# Tuning an antibody against ClpS, swap by swap

The starting design is an antibody Fv that sits across a helical face and the neighboring loops of cyanobacterial ClpS, the adapter protein of the ATP-dependent Clp protease. All structures and binding effects here come from computation, not measurement.

Target: MAVDTIKSRSTSTVRKPAPRYRVLLHNDDFNSMEYVVESLMKVVPSLSMPQAVNVMMQAHVSEVGVVIVCAQEHAEFYCEGLKGKGLTSSIEPEE

Starting design: VH: QVQLVQSGAEVKKPGASVKVSCKAFGYNPLFNLMHWVRQAPGQGLEWVGWIFFLNGDTRYAQKFQGRVTMTRDTSISTAYMELSRLRSDDTAVYYCARIPSPFRGDYRAYWGQGTMVTVSS VL: DIQMTQSPSSVSASVGDRVTIACQASQSVKDRLNWYQQRPGKAPQLLIYKATSLASGVPSRFSGSGSGTDFTLTINSLQPEDFATYYCQQVKSLPYTFGGGTKLEIK

Predicted complex (target, then binder):
Amino acid sequence: MAVDTIKSRSTSTVRKPAPRYRVLLHNDDFNSMEYVVESLMKVVPSLSMPQAVNVMMQAHVSEVGVVIVCAQEHAEFYCEGLKGKGLTSSIEPEE
Amino acid sequence: QVQLVQSGAEVKKPGASVKVSCKAFGYNPLFNLMHWVRQAPGQGLEWVGWIFFLNGDTRYAQKFQGRVTMTRDTSISTAYMELSRLRSDDTAVYYCARIPSPFRGDYRAYWGQGTMVTVSS
Amino acid sequence: DIQMTQSPSSVSASVGDRVTIACQASQSVKDRLNWYQQRPGKAPQLLIYKATSLASGVPSRFSGSGSGTDFTLTINSLQPEDFATYYCQQVKSLPYTFGGGTKLEIK
């Protein structure tokens, strides 16, 4: 009975994990490497400086770097924050 | 004013190594790339690689992979390029340069004066 | 690697002439194309960046055009100091390859 109730609640009331989104930084010709690193750290405080440098360099070398993977609402927030710093950013589903 | 000053000419025998220095003046190189470009006598320009001053990250043209090592000393704003197992076709002028590329807020380019490396038996 | 093909390899021209130099990439480099002038015995100097943008201090008789794979450097009304070798360089994808150069000689 308790197991069935748990399974019933699991199938009817348990919410699936929110879909995850990649926040992307795109290469640009206007912002300096220093400004990009500083902006990444300010907008996404969980990034360490080495992580922010790696994201910037990935975008420099390969046109796009993955900033962070997170829930859609946070990804939208970060993306808009990066755009607010004058950077080029987008989000895409992880899957 | 920005200036890149390179070490003097070198004469080497095949099989030796050479280390060229490039000191930056007039800007903070920390968040900047330093490129290395060479030019054999009478020939065109050839990109060797770059180094990022902040963390020492490097990228080399595949032809030099395994023979070139780029380093820097941030305390004296100096980049180095070392080329090992020299052969006669490594004879060239070696330039350091700051050039326009993505993530540049300043589109000015600066070139060192060049360092002649002669490899002869 | 992206191959950069310059043509012609040399050109003879007179002071006052208009000269065009072509640069072709083996695949799209978008607008990530630099042009350089190199006088004998000197380091290269930047003329054009981002395919069409004139570098600081460069005379307006120099212009760049093109995008993608086909690029042109144009020199209007050649001056004596313009007799030099010209190189294109793509800066889109590593390694940042140069064209083979175009030597501009006095006729």

Antibody residues carry H: for the heavy chain or L: for the light chain, and ClpS residues have no prefix. Numbering runs sequentially along each chain rather than following an antibody scheme.

The helical face is largely hydrophobic. H:Phe31 rests on Met33, Glu34 and Val37, and H:Leu33 on Met33 and His60. H:Trp50, H:Phe52 and L:Leu94 extend the cover over Met56, Met57 and Val61. The loops are more polar, and there L:Arg32 forms salt bridges with Asp29 and Glu63.

## Trial 1: H:Phe31Trp

In silico, H:Phe31Trp should raise affinity for ClpS. This CDR-H1 residue keeps its contacts with Met33, Glu34 and Val37 and now reaches Met49 too. The larger indole ring probably helps by covering more hydrophobic surface. The swap joins the running best.

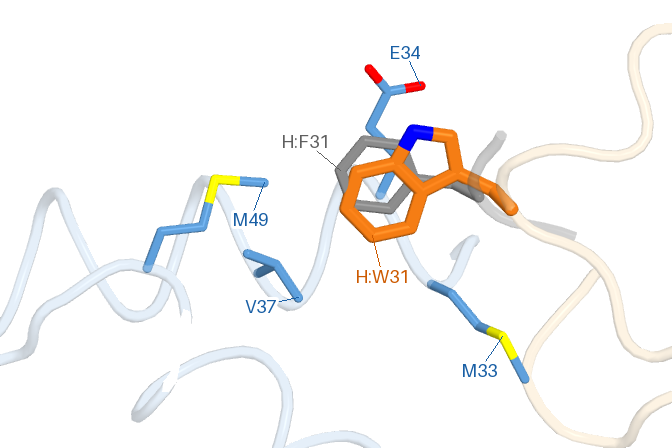
H:Phe31Trp beside Met33, Glu34, Val37 and Met49, with the old side chain gray, the new one orange and target residues blue. Here and below, any dashes link polar atoms that lie close in one sampled model; only those that persist from model to model count as bonds in the text.

## Trial 2: H:Pro102His

Swap in H:Pro102His and the antibody is predicted to bind much like the running best. The CDR-H3 proline leans on His60, whereas histidine lies against Asn27 and hydrogen-bonds to it. One contact seems to pay for the other, and proline stays.

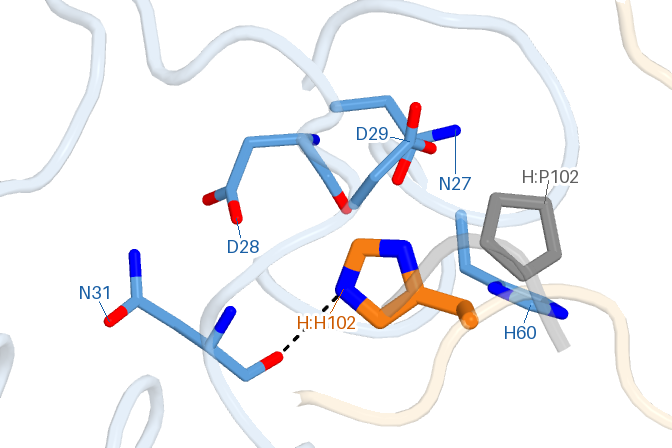
H:Pro102His with Asn27, Asp28, Asp29, Asn31 and His60.

## Trial 3: H:Arg104Gln

For H:Arg104Gln, the computed binding verdict is favorable. Arginine rests against Ser32, while glutamine only grazes Asn31 and Ser32. The gains appear next door: H:Pro102 meets Asn27 and hydrogen-bonds through its backbone to His60, and H:Phe103 forms a backbone-to-backbone hydrogen bond with Asp28. A shorter, neutral side chain may let CDR-H3 settle more snugly. The swap is carried forward.

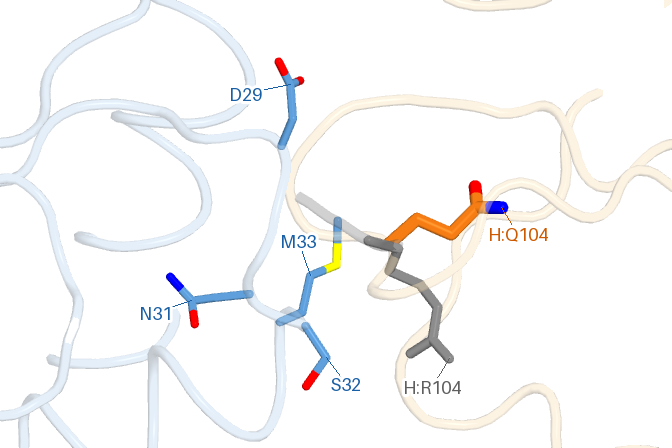
H:Arg104Gln near Asp29, Asn31, Ser32 and Met33.

## Trial 4: H:Tyr107Lys

H:Tyr107Lys makes little difference to modelled binding. Both side chains hydrogen-bond to the backbone of Asp29, but lysine lacks the ring's close fit against that residue. The shared bond may be what matters at this CDR-H3 position. The running best is unchanged.

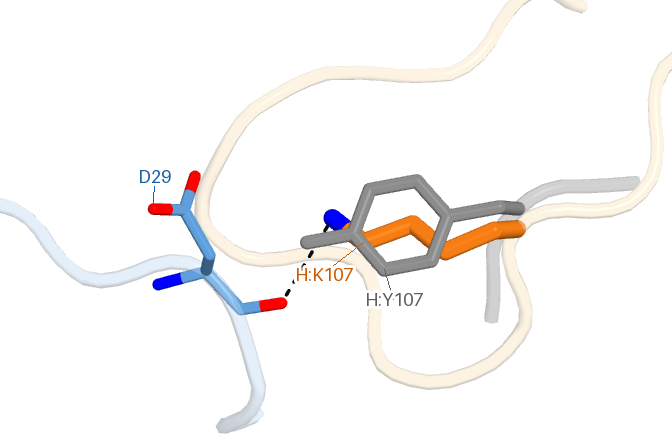
H:Tyr107Lys next to Asp29.

## Trial 5: H:Ser101Tyr, H:Tyr107Phe and L:Leu94Lys

In silico, combining H:Ser101Tyr, H:Tyr107Phe and L:Leu94Lys should lower affinity sharply. H:Tyr101 presses on Met33 and His60, where serine only brushes His60. However, H:Phe107 has no hydroxyl to bond with the Asp29 backbone, and L:Lys94 gives up most of leucine's hydrophobic contact with Val61. Either loss, or the added bulk in CDR-H3, could be responsible. None is kept.

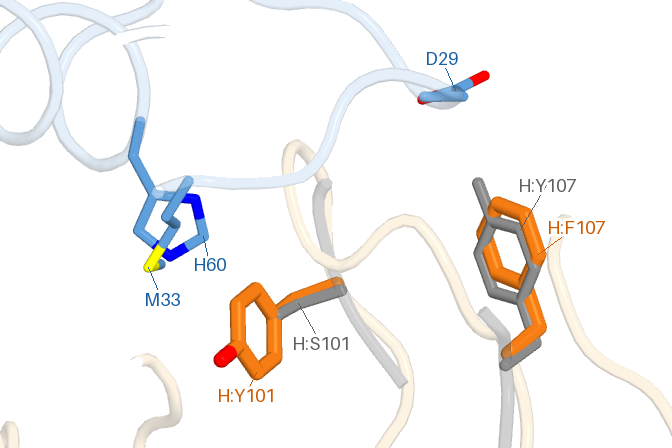
H:Tyr107Phe and H:Ser101Tyr with Asp29, Met33 and His60.

## Trial 6: H:Ser101Thr

Put in H:Ser101Thr and expected binding ends up level with the running best. Threonine adds a methyl group but, like serine, only skims His60, so the target probably sees little change. Serine remains.

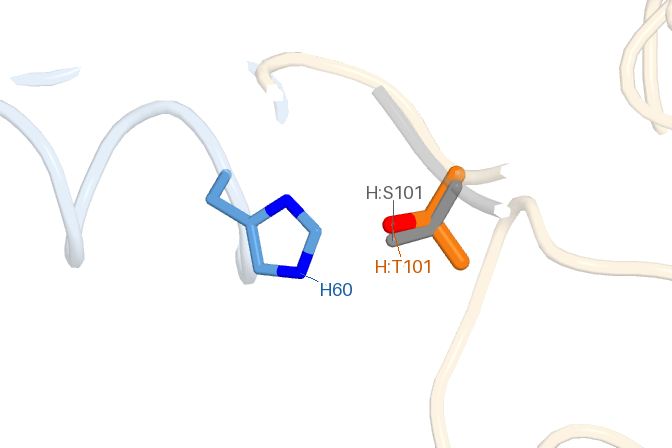
H:Ser101Thr beside His60.

## Trial 7: H:Asn55Ile

The predicted verdict on H:Asn55Ile is unfavorable. Isoleucine settles against Val53, which asparagine hardly reaches, but its CDR-H2 neighbor H:Leu54 loses its own hold on that valine. The new contact apparently fails to make up for the displaced one, and the swap is dropped.

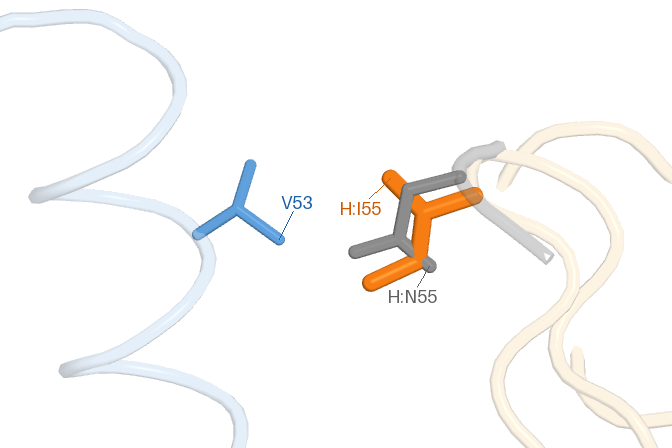
H:Asn55Ile beside Val53.

## Trial 8: H:Leu54Asp

H:Leu54Asp makes computed binding much weaker. Leucine sits against Val53, and aspartate keeps only a trace of that contact. A carboxylate is costly to strip of water and gets nothing back from a valine, which likely explains the drop despite a new hydrogen bond from H:Tyr107 to Asp29. Leucine stays.

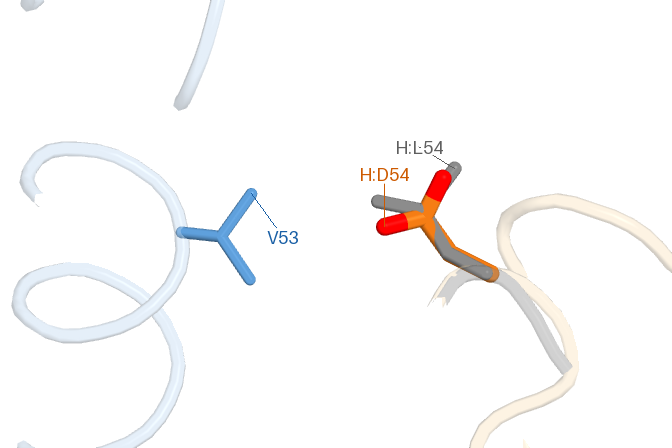
H:Leu54Asp next to Val53.

## Trial 9: H:Asn55Met

In silico, H:Asn55Met should reduce affinity. Methionine, like asparagine, makes only glancing contact with Val53, and H:Leu54 again comes away from it. With two hydrophobic replacements sharing that effect, asparagine may be helping the loop present the leucine. It is retained.

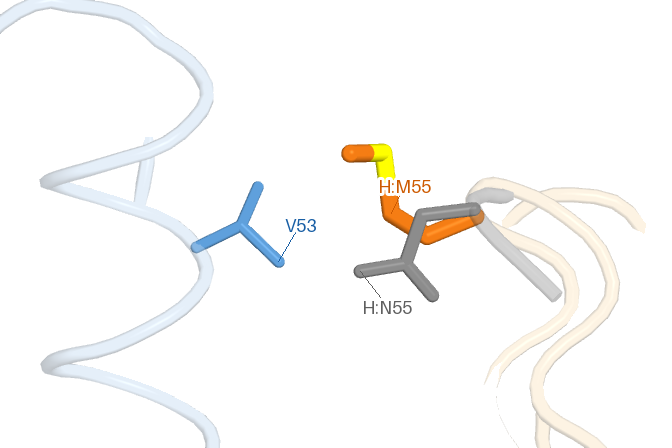
H:Asn55Met with Val53.

## Trial 10: H:Trp31Lys, L:Lys30Tyr and L:Lys92Tyr

Swap in H:Trp31Lys, L:Lys30Tyr and L:Lys92Tyr and the antibody ends up a far weaker predicted binder, in a different pose. H:Lys31 leaves tryptophan's hydrophobic patch and merely grazes Asp29. Both light-chain positions leave Glu63, with L:Tyr30 landing on Pro50 and L:Tyr92 on Met49. Losing the aromatic anchor is a plausible cause, though this trial cannot isolate it. The set is discarded.

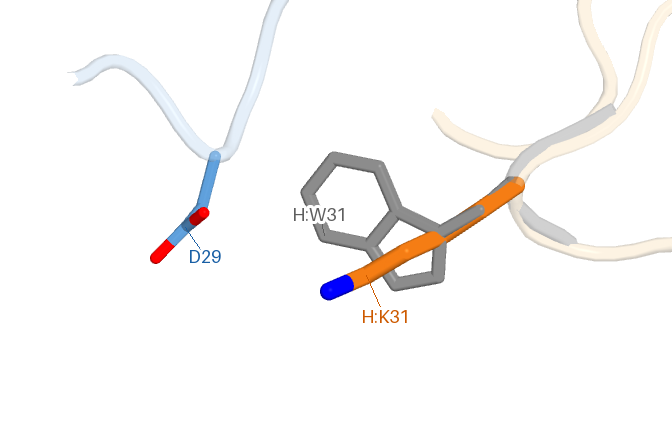
H:Trp31Lys near Asp29, with the old binder laid onto the new pose.

## Trial 11: H:Leu33Ile, H:Leu54Ile and H:Phe103His

For H:Leu33Ile, H:Leu54Ile and H:Phe103His, the modelled verdict is strongly unfavorable. H:Ile33 still meets Met33 and His60, while H:Ile54 shifts from Val53 to Met49.

In the running best, H:Phe103 nestles among Asn27, Asp28, Met33, Val36, Met56, Ala59 and His60. Histidine gains a hydrogen bond to Asn27 but loses Val36, Met56, Ala59 and a backbone bond with Met33. A polar ring probably suits this pocket poorly, although the isoleucines may contribute. The running best stands.

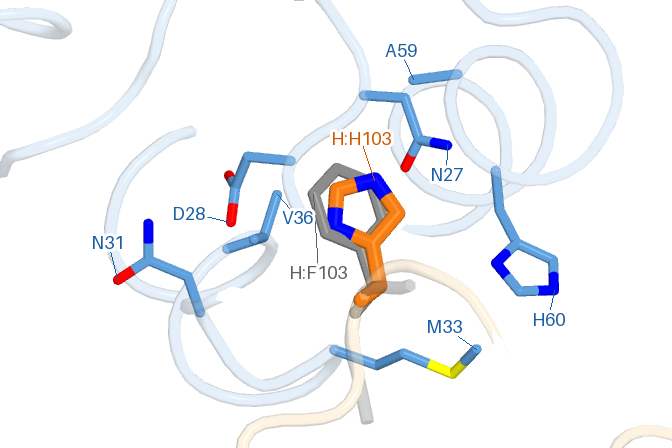
H:Phe103His among Asn27, Asp28, Met33, Val36, Ala59 and His60.

## Trial 12: H:Phe52Ile, H:Arg59Ser and H:Gly105Pro

Together, H:Phe52Ile, H:Arg59Ser and H:Gly105Pro make predicted binding much weaker. H:Ile52 holds Met33 and Met57 but misses Met56, and H:Ser59 loses arginine's faint touch on Met57 and Val61. H:Pro105 meets Phe30 and Asn31 more fully than glycine does.

Elsewhere, L:Tyr96 gains a hydrogen bond to His60, but H:Leu33, H:Trp50 and H:Leu54 part from His60, Val61 and Val53 respectively. The grip on the helices seems to loosen broadly, with no single swap clearly at fault. None goes forward.

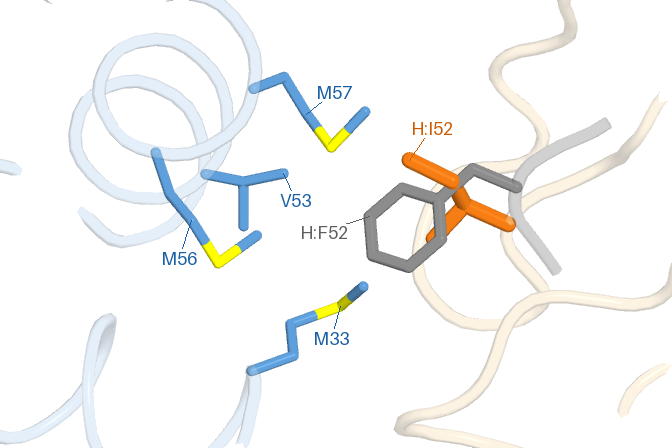
H:Phe52Ile with Met33, Val53, Met56 and Met57.

## Trial 13: H:Arg59Leu, L:Lys30Gln and L:Lys50Arg

In silico, H:Arg59Leu, L:Lys30Gln and L:Lys50Arg should leave affinity about where it is. H:Leu59 firms up a marginal contact with Val61, while L:Gln30 loses one with Glu63. L:Arg50 lies along Asp29 and Phe30 but lacks lysine's salt bridge to Asp29. Gains and losses may cancel, and the swaps are set aside.

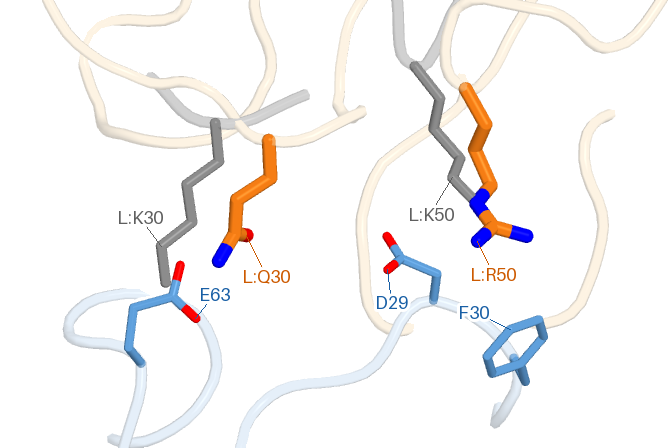
L:Lys50Arg and L:Lys30Gln with Asp29, Phe30 and Glu63.

## Trial 14: H:Pro100Val, H:Tyr107Lys and L:Lys92Tyr

Bring in H:Pro100Val, H:Tyr107Lys and L:Lys92Tyr and the antibody ends up a stronger predicted binder. Neither H:Pro100 nor H:Val100 steadily touches ClpS. H:Lys107 keeps the bond to the Asp29 backbone, and L:Tyr92 rests on Glu63 just as lysine does.

These contacts do not explain the gain. Since H:Tyr107Lys alone is neutral in trial 4, the benefit presumably involves one or both of the other swaps, perhaps through loop shape. All three enter the running best.

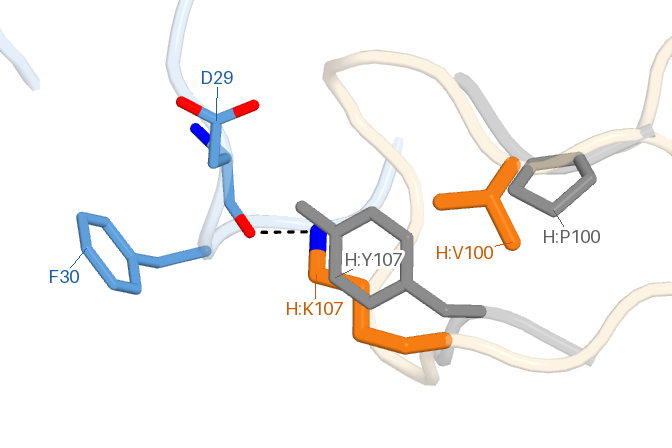
H:Tyr107Lys and H:Pro100Val with Asp29 and Phe30.

## Trial 15: H:Trp50Val, H:Phe52Ile and H:Phe103Leu

The computed verdict on H:Trp50Val, H:Phe52Ile and H:Phe103Leu is strongly unfavorable. In the running best, H:Trp50 covers Met57, H:Phe52 spans Met33, Met56 and Met57, and H:Phe103 fills its pocket as far as Leu25. The variant cannot be placed reliably on ClpS, so its contacts are unknown. Shrinking all three aromatics probably removes too much hydrophobic surface, and the rings stay.

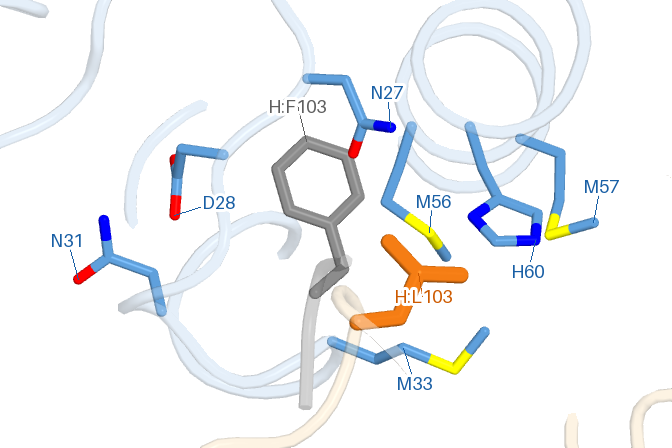
H:Phe103Leu with Asn27, Asp28, Met33, Met56, Met57 and His60.

## Trial 16: H:Ser101Gln

H:Ser101Gln makes no real difference to expected binding. Glutamine reaches His60 more fully than serine, but H:Phe103 slips away from Leu25. It looks like an even trade, and serine is kept.

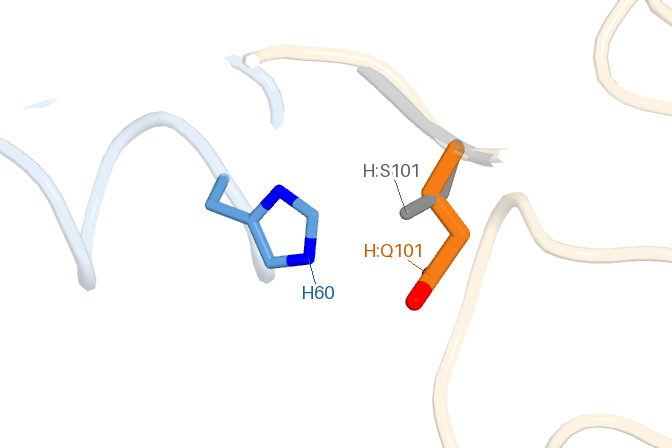
H:Ser101Gln beside His60.

## Trial 17: H:Arg108Leu

In silico, H:Arg108Leu should lower affinity. Neither side chain has a lasting contact with ClpS, yet H:Phe103 loses touch with Met56. The effect is probably indirect, with arginine supporting the shape of CDR-H3. The swap is not adopted.

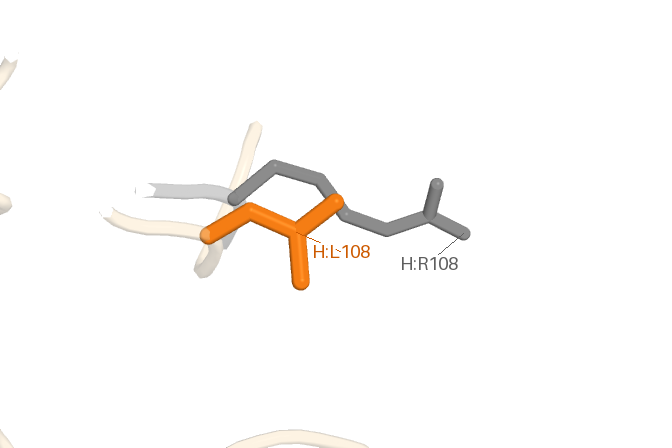
H:Arg108Leu, with no target residue close enough to draw.

## Trial 18: L:Tyr92Phe

Swap in L:Tyr92Phe and modelled binding ends up much like that of the running best. Both rings lie against Glu63, suggesting that the hydroxyl adds little at this CDR-L3 position. Tyrosine stays.

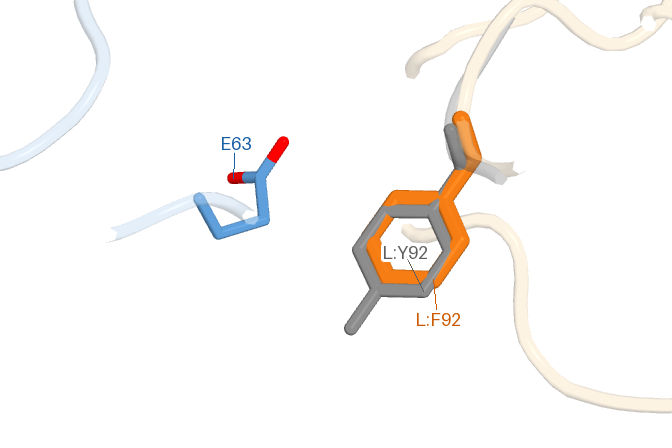
L:Tyr92Phe next to Glu63.

## The final design

The best design overall comes from trial 14 and carries H:Phe31Trp, H:Pro100Val, H:Arg104Gln, H:Tyr107Lys and L:Lys92Tyr. It is predicted to bind far better than the start, with a confidently modelled interface.

Final design: VH: QVQLVQSGAEVKKPGASVKVSCKAFGYNPLWNLMHWVRQAPGQGLEWVGWIFFLNGDTRYAQKFQGRVTMTRDTSISTAYMELSRLRSDDTAVYYCARIVSPFQGDKRAYWGQGTMVTVSS VL: DIQMTQSPSSVSASVGDRVTIACQASQSVKDRLNWYQQRPGKAPQLLIYKATSLASGVPSRFSGSGSGTDFTLTINSLQPEDFATYYCQQVYSLPYTFGGGTKLEIK

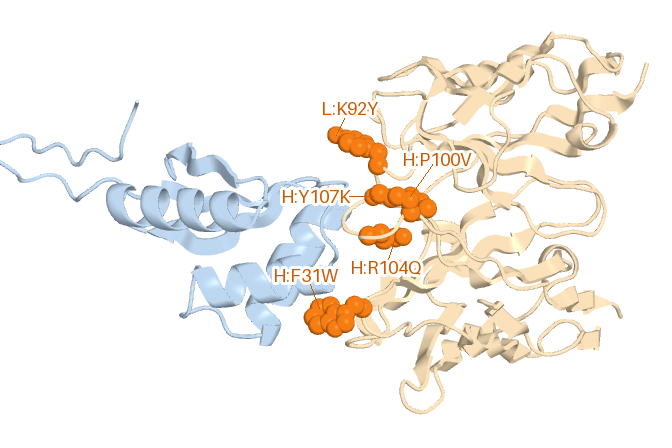
The whole final complex, with ClpS pale blue, the antibody pale orange and side chains that differ from the start as orange spheres.

## What ClpS wants from a binder

The predictions favor large hydrophobic side chains against the methionine-rich helices. H:Trp31 stretches from Met33 to Met49, H:Trp50 and H:Phe52 cover Met57, and H:Leu54 meets Val53. H:Phe103 occupies the pocket lined by Leu25, Val36, Met56 and Ala59 while its backbone bonds to Asp28 and Met33. Single swaps support H:Trp31 and H:Leu54, whereas the case for the other rings rests on contacts and combined swaps.

At the acidic loops, the favored design offers positive charges and hydrogen-bond donors. L:Arg32 and L:Lys50 form salt bridges, and either lysine or tyrosine at H:107 can bond to the Asp29 backbone. Either tyrosine or phenylalanine serves at L:92, against Glu63. Residues with little direct contact count too: the predictions prefer H:Gln104, H:Asn55 and H:Arg108, probably because they help position their neighbors.

The changes to avoid, by these predictions, are a negative charge facing Val53, hydrophobic replacements at H:55, and shrinking the central aromatics together. A new contact is worth judging by what it displaces as well as by what it adds.